User: The site on ribosomal protein uL23 from a Saprospiraceae bacterium combines a lysine-rich N-terminus, a helix bearing alanine, methionine and phenylalanine, and a loop near the C-terminus. How can a nanobody satisfy both its charged and its greasy parts?

The target: MAKKIIIRPVVTEKSEKGMASKSVYTFIVERSVNKLEVANAIEAMFNVSVSSVNTAVIPGKMKVRSTRSGAVSGMRPAYKKAFVTLVKGETIALFGESTEEETEE

The starting nanobody: QVQLVQSGGGLVQAGGSLRLSCAASVRLSSIGVMGWYRQAPGKQRELVADIYLRDYIVYADSGKGRFTISRDNAKNTVYLQMNRLKPEDTAVYYCHAWIRERGLEEAWGQGTQVTVSS

The two are predicted to dock like this:
Amino acid sequence: MAKKIIIRPVVTEKSEKGMASKSVYTFIVERSVNKLEVANAIEAMFNVSVSSVNTAVIPGKMKVRSTRSGAVSGMRPAYKKAFVTLVKGETIALFGESTEEETEE
Amino acid sequence: QVQLVQSGGGLVQAGGSLRLSCAASVRLSSIGVMGWYRQAPGKQRELVADIYLRDYIVYADSGKGRFTISRDNAKNTVYLQMNRLKPEDTAVYYCHAWIRERGLEEAWGQGTQVTVSS
């Protein structure tokens, strides 16, 4: 099986509050990875320093969706979230905001 | 949008070697992670190797010390050296990059066939 460490970022209203006030960024990660692997990958990917990583496994659940034609169900597998705290003053640009005009001289 | 242009690949006897190349249309310093995936007929696409901006490298177990990923920043190119190839390595290999700027844009190469005959 492939061993990808960082699967994708999570951008929600909760993660935005963490990012804005505490330099905490949320990612979906491979379930088998540990905190050190996550920290190393984030530091290497974004050229930043990580202060800490906390992880949580989110249990799988049956996803039932009501439609006008009836209920649809399926199983969503369990996944792992990583909450990555950066060293004070460091940031990661995870939003698709325009940055074409921002240059550092 | 970032373009990834692959080269290399082809037919090789078991035990042989190939080097895959993937050239990016942007500087590699804009890419947080770049590497290869492969897909054999009837199988899911799987990670082969990734190289991160600060040279953190991850290999999938399938390449077990036979594959080496590297980069040449001057040429905006990442290489996958594949040694001691086995028929099980036969697949289409795709270059992949995750751009660390502008909201983590993804890019994929066009794919290159690697065929290892026994």
């Amino acid at each position: 099986m492939a061993k990808k460490i960082i699967i994708r970022p999570v951008v929600t209203e909760k993660s935005e509050k963490g990012m804005a006030s505490k330099s905490v960024y949320t990612f979906i990660v491979e379930r088998s990875v540990n905190k050190l692997e996550v920290a190393n990958a984030i530091e290497a990917m974004f050229n930043v320093s990580v202060s800490s990583v906390n992880t949580a496994v989110i249990p799988g659940k049956m996803k039932v969706r009501s439609t006008r034609s009836g209920a649809v169900s399926g199983m969503r597998p369990a996944y792992k979230k990583a909450f990555v705290t950066l060293v004070k003053g460091e940031t990661i640009a995870l939003f698709g905001e325009s940055t074409e005009e921002e240059t550092e001289e | 949008q970032v373009q990834l242009v692959q080269s290399g690949g082809g037919l090789v006897q078991a035990g042989g070697s190939l080097r895959l190349s993937c050239a990016a249309s942007v500087r590699l310093s804009s890419i947080g992670v770049m590497g290869w995936y492969r897909q054999a007929p009837g199988k899911q696409r799987e990670l082969v190797a990734d190289i991160y901006l600060r040279d953190y490298i991850v290999y999938a177990d399938s390449g077990k010390g036979r594959f080496t990923i590297s980069r040449d920043n001057a040429k905006n190119t990442v290489y996958l050296q594949m040694n001691r190839l086995k028929p099980e390595d036969t697949a289409v290999y795709y270059c992949h990059a995750w751009i660390r700027e502008r909201g983590l844009e993804e890019a994929w190469g066009q794919g290159t066939q690697v065929t290892v005959s026994s």

Reply: Charges need polar partners, while nonpolar surfaces need side chains of matching shape. All structures and binding effects here are computer predictions, not laboratory measurements. Numbering runs sequentially along each chain, without an antibody scheme, and substitutions are always in the binder.

User: What about leucine in place of Tyr56, a CDR2 residue lying against target Ile5, Asn40, Ala41 and Ala44?

Reply: Predicted affinity rises, and this becomes the parent sequence. Leucine keeps only the alanines, while binder Trp98 loses target Ile6 and Ile7. A compact aliphatic group may suit that flat helix face better than a ring.

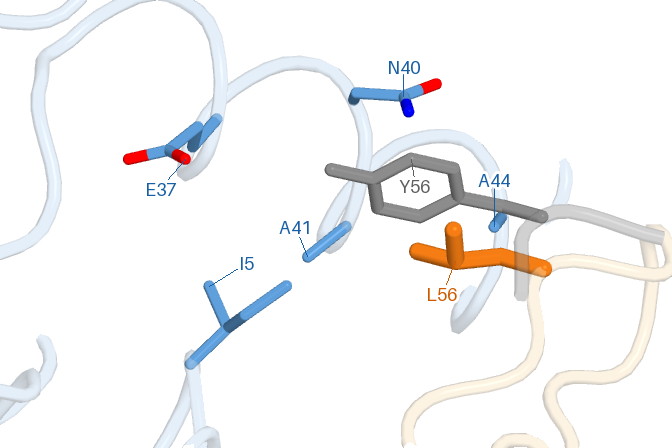
Leucine in place of Tyr56 near target Ile5, Asn40, Ala41 and Ala44, with the old side chain gray, the new orange and the target blue. In every panel, a dashed line is a polar contact in that particular model; the discussion ignores those that don't recur across predictions.

User: Take histidine in place of Tyr52, tyrosine of Arg54, valine of Trp98 and leucine of Gly103. The first three cover the target helix around Ala44 and Met45, Trp98 also reaches target Arg8 and Pro9, and Gly103 hydrogen-bonds to target Ala93 through its backbone.

Reply: The design ranks far worse, with no reliable binding geometry. Removing large aromatics may hollow out the interface, but no substitution is isolated.

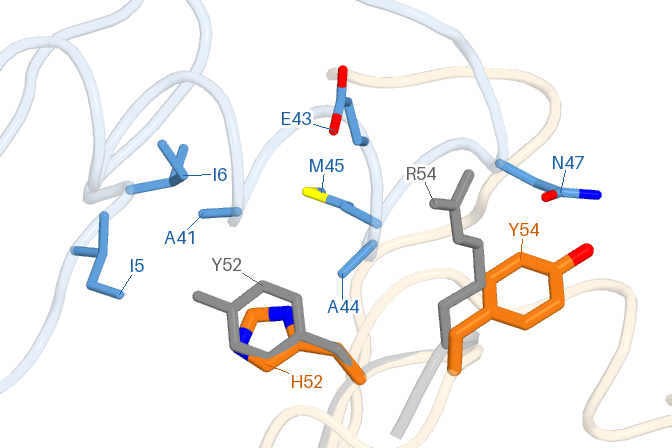
Tyrosine in place of Arg54 and histidine of Tyr52, overlaid on the parent's pose near target Glu43, Ala44 and Met45.

User: And methionine in place of Leu53, which grazes target Ala44, Met45 and Asn47 from CDR2?

Reply: It is predicted to be tolerated, without gain, so leucine stays. Methionine rests on target Asn47, apparently adding little.

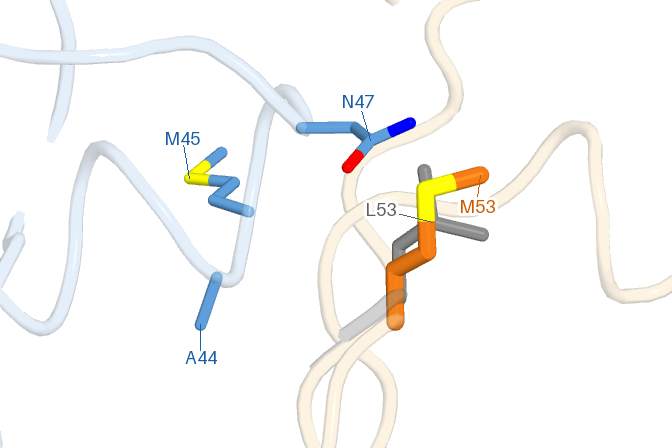
Methionine in place of Leu53 beside target Ala44, Met45 and Asn47.

User: Consider lysine in place of Gly32, asparagine of Leu53, glutamate of Arg54 and tyrosine of Leu56. All lie near target Ala44, and Arg54 also hydrogen-bonds to target Asn47 and the Glu43 backbone.

Reply: This is far less likely to bind, by the model, which finds no convincing pose. Glutamate might repel target Glu43, though the causes cannot be separated.

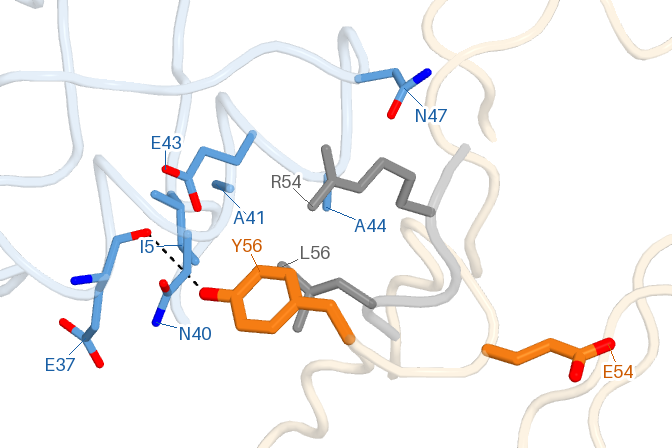
Tyrosine in place of Leu56 and glutamate of Arg54 near target Ala41, Glu43 and Ala44.

User: Val33 in CDR1 touches target Met45. What does tryptophan in its place do?

Reply: Predicted affinity falls sharply, and the placement becomes uncertain. The indole is probably too bulky here.

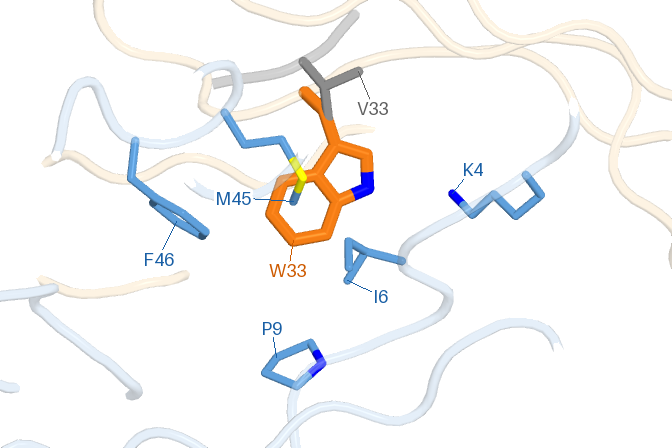
Tryptophan in place of Val33 near target Lys4, Ile6 and Met45.

User: And leucine in place of Val33, against the same methionine?

Reply: That ranks better and joins the parent sequence. Leucine keeps target Met45, and binder Val58 gains target Ile5. A slightly longer nonpolar chain plausibly fills the space without crowding it.

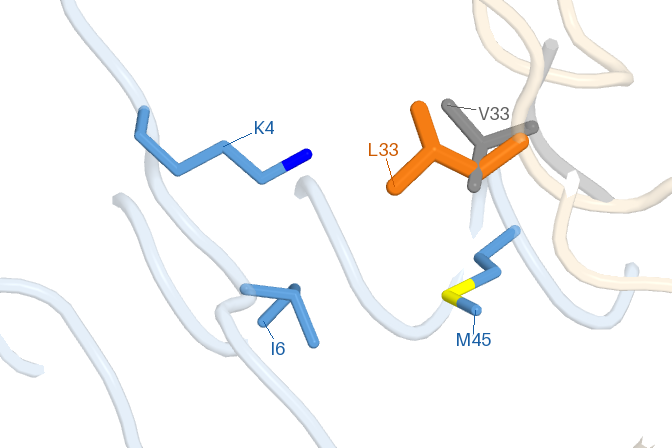
Leucine in place of Val33 near target Lys4, Ile6 and Met45.

User: What about glycine in place of Tyr59, a CDR2 residue that only brushes target Ala2?

Reply: It is predicted to be severely damaging, leaving no dependable pose. So faint a contact cannot explain that; tyrosine may support the nanobody's own structure.

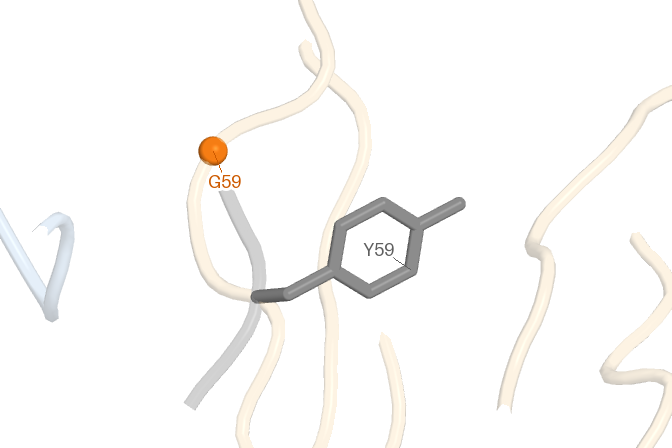
Glycine in place of Tyr59, overlaid on the parent's pose, with no target residue close enough to draw.

User: Gly32 in CDR1 skims target Ala44 and Met45. How does arginine in its place fare?

Reply: It ranks worse. Arginine reaches target Met45 and Phe46, but binder Leu53 loses its backbone bond to target Ala44, and binder Arg100 loses its hold on the helix. The added side chain seems to displace its neighbours.

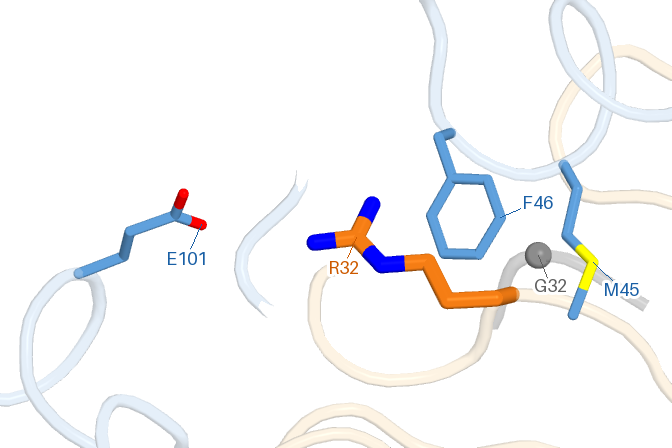
Arginine in place of Gly32 near target Met45 and Phe46.

User: Suppose we put arginine in place of Ser30, valine of Leu33, tyrosine of Leu56 and valine of Ile99. The leucines touch target Met45, Ala41 and Ala44; the others have no stable contact.

Reply: Predicted affinity falls steeply. Tyrosine regains target Ile5 and Asn40, but binder Asp50 loses its salt bridge to target Lys4. Undoing both earlier gains probably contributes.

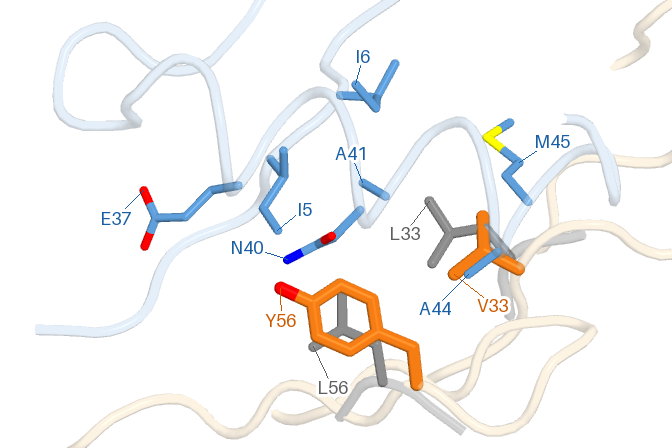
Tyrosine in place of Leu56 and valine of Leu33 near target Ile5, Ala41, Ala44 and Met45.

User: How about valine in place of Gly32, leucine of Val58, glutamine of Arg100 and tryptophan of Gly103? Respectively, these meet the target at Ala44 and Met45, Lys3 and Ile5, Met45 and Phe46, and, faintly, Ala93 to Gly96.

Reply: The design ranks far worse. Valine reaches target Phe46 and tryptophan covers target Phe95 and Gly96, but hydrogen bonds to the target backbone at Glu43, Ala44, Met45 and Leu94 disappear. The added bulk may prevent a close approach.

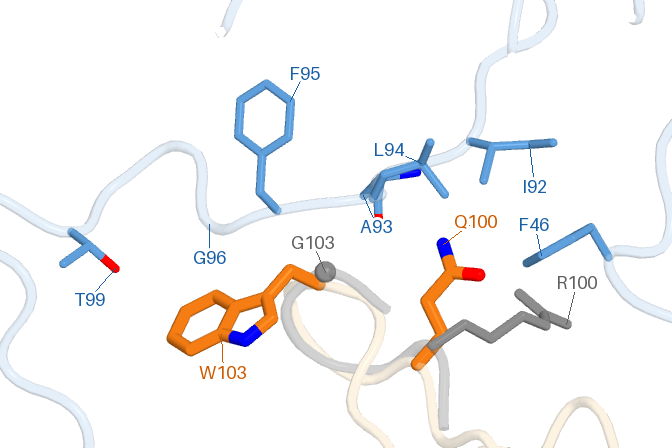
Tryptophan in place of Gly103 and glutamine of Arg100 near target Phe46, Leu94 and Phe95.

User: In CDR3, Arg100 hydrogen-bonds to the target Met45 backbone and leans on Phe46. What about leucine in its place?

Reply: Predicted affinity holds steady, and the parent sequence stands. Leucine keeps only target Phe46, suggesting that nonpolar contact suffices here.

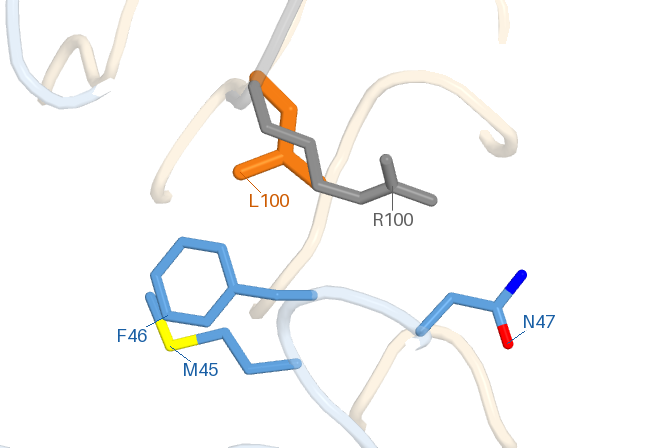
Leucine in place of Arg100 near target Met45 and Phe46.

User: Take serine in place of Gly32, phenylalanine of Leu53, tryptophan of Arg54 and serine of Tyr59. Gly32 and Tyr59 scarcely touch the target, while the other two form backbone bonds with target Ala44.

Reply: This is much less likely to bind, by the model, and has no trustworthy pose. Positions 32 and 59 have each proved sensitive alone, so the new rings need not be responsible.

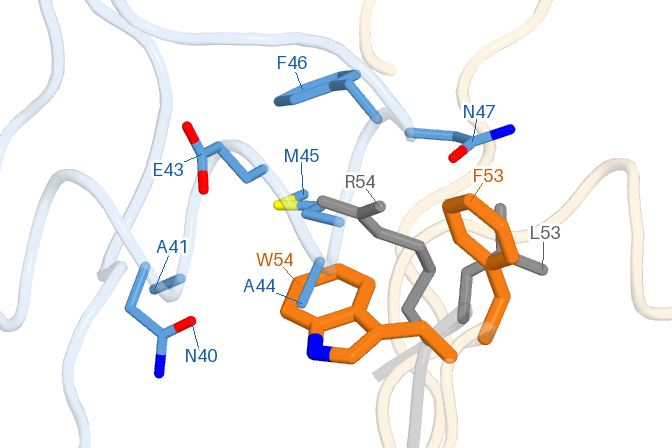
Tryptophan in place of Arg54 and phenylalanine of Leu53, overlaid on the parent's pose near target Glu43, Ala44 and Asn47.

User: And just phenylalanine in place of Arg54, which contacts target Glu43, Ala44 and Asn47?

Reply: Predicted affinity falls. Phenylalanine keeps target Ala44 and Asn47 but loses Glu43. A rigid ring may fit this helix end less well than a flexible chain.

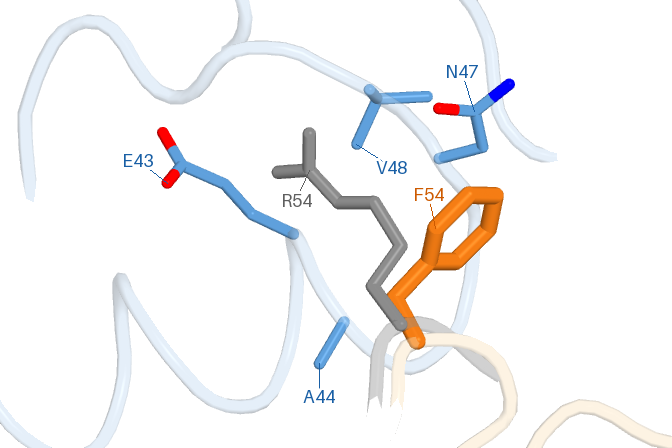
Phenylalanine in place of Arg54 near target Glu43, Ala44 and Asn47.

User: What about alanine in place of Gly32, just off target Ala44 and Met45?

Reply: It is predicted to be damaging. Alanine touches target Met45, but binder Arg100 and Leu104 lose their bonds to the backbone of target Met45 and Leu94. Even a methyl group apparently shifts CDR3.

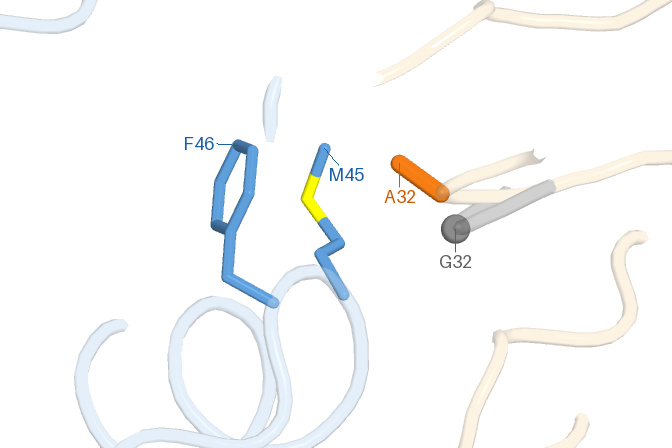
Alanine in place of Gly32 near target Met45 and Phe46.

User: And arginine in place of Leu33, which rests on target Met45?

Reply: It ranks far worse, and no clear pose emerges. A long, charged chain probably suits neither this nonpolar spot nor nearby target Lys4.

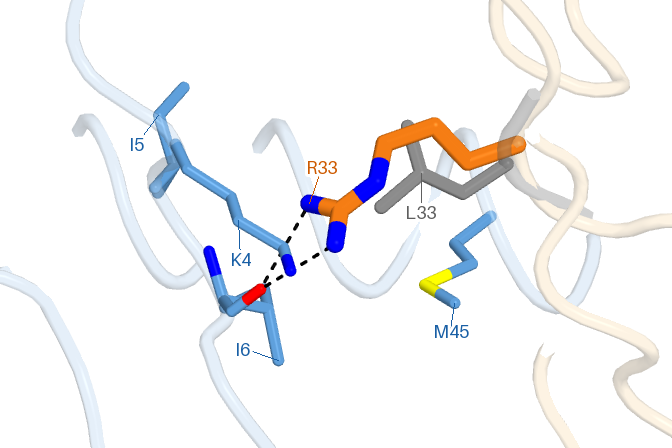
Arginine in place of Leu33 near target Lys4, Ile6 and Met45.

User: Consider serine in place of Gly32, leucine of Arg100, tyrosine of Gly103 and phenylalanine of Leu104. The glycines make glancing contacts, Arg100 meets target Met45 and Phe46, and Leu104 touches target Pro9, Phe46 and Leu94, with backbone bonds to Ala93 and Leu94.

Reply: Predicted affinity falls heavily. Phenylalanine retains only target Pro9, which binder Trp98 loses. Leu100 is tolerated alone, so the other substitutions are likelier causes, perhaps by prying CDR3 off the target loop.

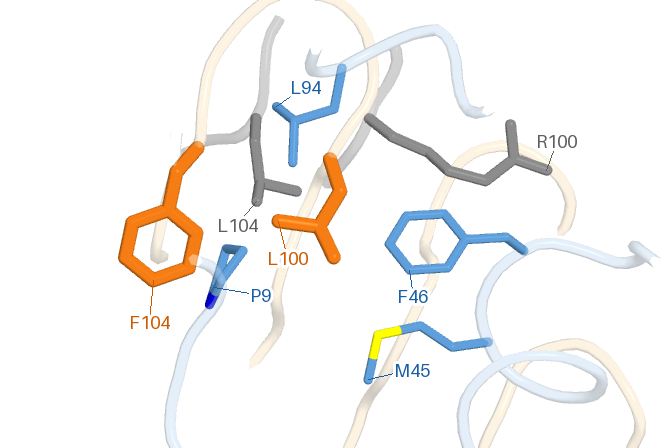
Phenylalanine in place of Leu104 and leucine of Arg100 near target Pro9, Phe46 and Leu94, with the old binder overlaid on the new pose.

User: How about methionine in place of Arg54, glycine of Asp55, valine of Ile99 and leucine of Arg100? The arginines contact the target helix from Glu43 to Asn47, while the others have no lasting contact.

Reply: The combination is predicted to be advantageous and becomes the parent sequence. Methionine keeps target Ala44 and Asn47, leucine keeps Phe46, and the other two still make no steady contact. Methionine also loses target Glu43, so that contact appears dispensable. Its flexibility, or a turn eased by glycine, might help, but the contacts do not explain the gain.

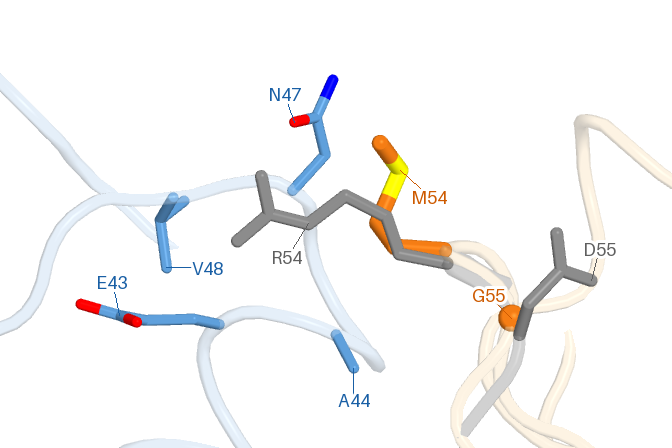
Methionine in place of Arg54 and glycine of Asp55 near target Glu43, Ala44 and Asn47.

User: What about tyrosine in place of Val58, glutamate of Tyr59, and histidine of both Arg102 and Gly103? Val58 touches target Lys3 and Ile5, Tyr59 grazes Ala2 and Lys3, and the others skim the target loop around Phe95.

Reply: That ranks far worse. His103 settles on target Phe95 and Gly96, but Tyr58 lacks the target Lys3 contact, and binder Tyr37 loses its hydrogen bond to target Lys4. Removing Tyr59 may contribute, although nothing is isolated.

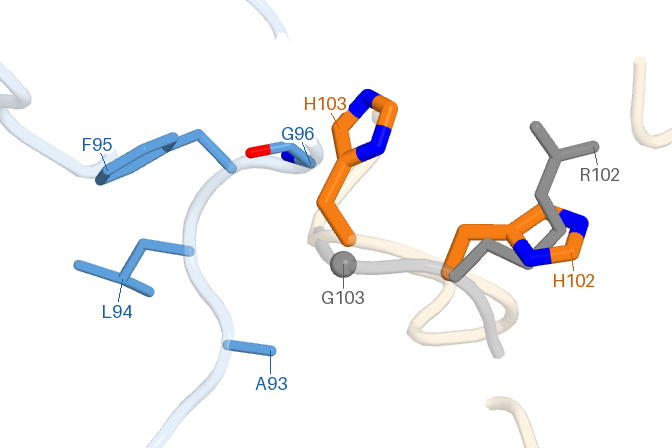
Histidine in place of both Gly103 and Arg102 near target Ala93, Leu94, Phe95 and Gly96.

User: Which design is best overall, and what does this target want?

Reply: It carries Leu33, Met54, Gly55, Leu56, Val99 and Leu100, and ranks far better than the start, with a confidently predicted interface.

Its sequence: QVQLVQSGGGLVQAGGSLRLSCAASVRLSSIGLMGWYRQAPGKQRELVADIYLMGLIVYADSGKGRFTISRDNAKNTVYLQMNRLKPEDTAVYYCHAWVLERGLEEAWGQGTQVTVSS

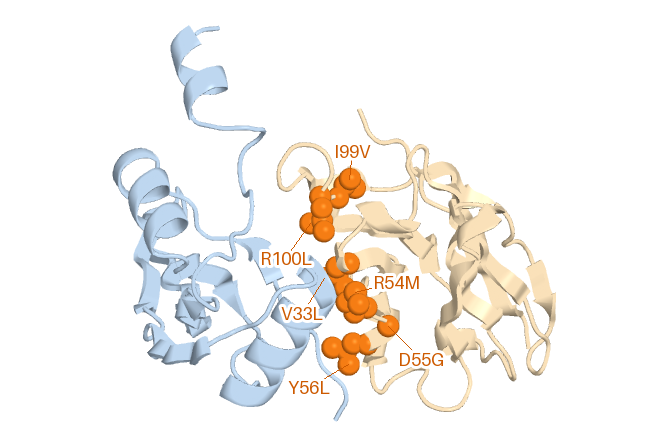
The final complex, with the target pale blue, the binder pale orange and side chains differing from the start as orange spheres.

The predictions favor nonpolar cover for the target helix: leucines at binder positions 33 and 56, with Tyr52, over target Met45, Ala41 and Ala44. Binder Trp98, Leu100 and Leu104 extend that cover across target Pro9, Met45, Phe46 and Leu94, and binder Val58 meets target Lys3 and Ile5.

The favored design also keeps polar anchors. Binder Asp50 and Tyr37 hold target Lys4, the backbone at binder positions 53 and 54 bonds to target Ala44, and that of binder Leu104 bonds to target Ala93 and Leu94.

In the binder, the predictions favor keeping Gly32 and Tyr59, and avoiding great bulk or positive charge at 33 and rings at 54 and 56. Gly103 also looks worth keeping, though its replacements appear only in combinations.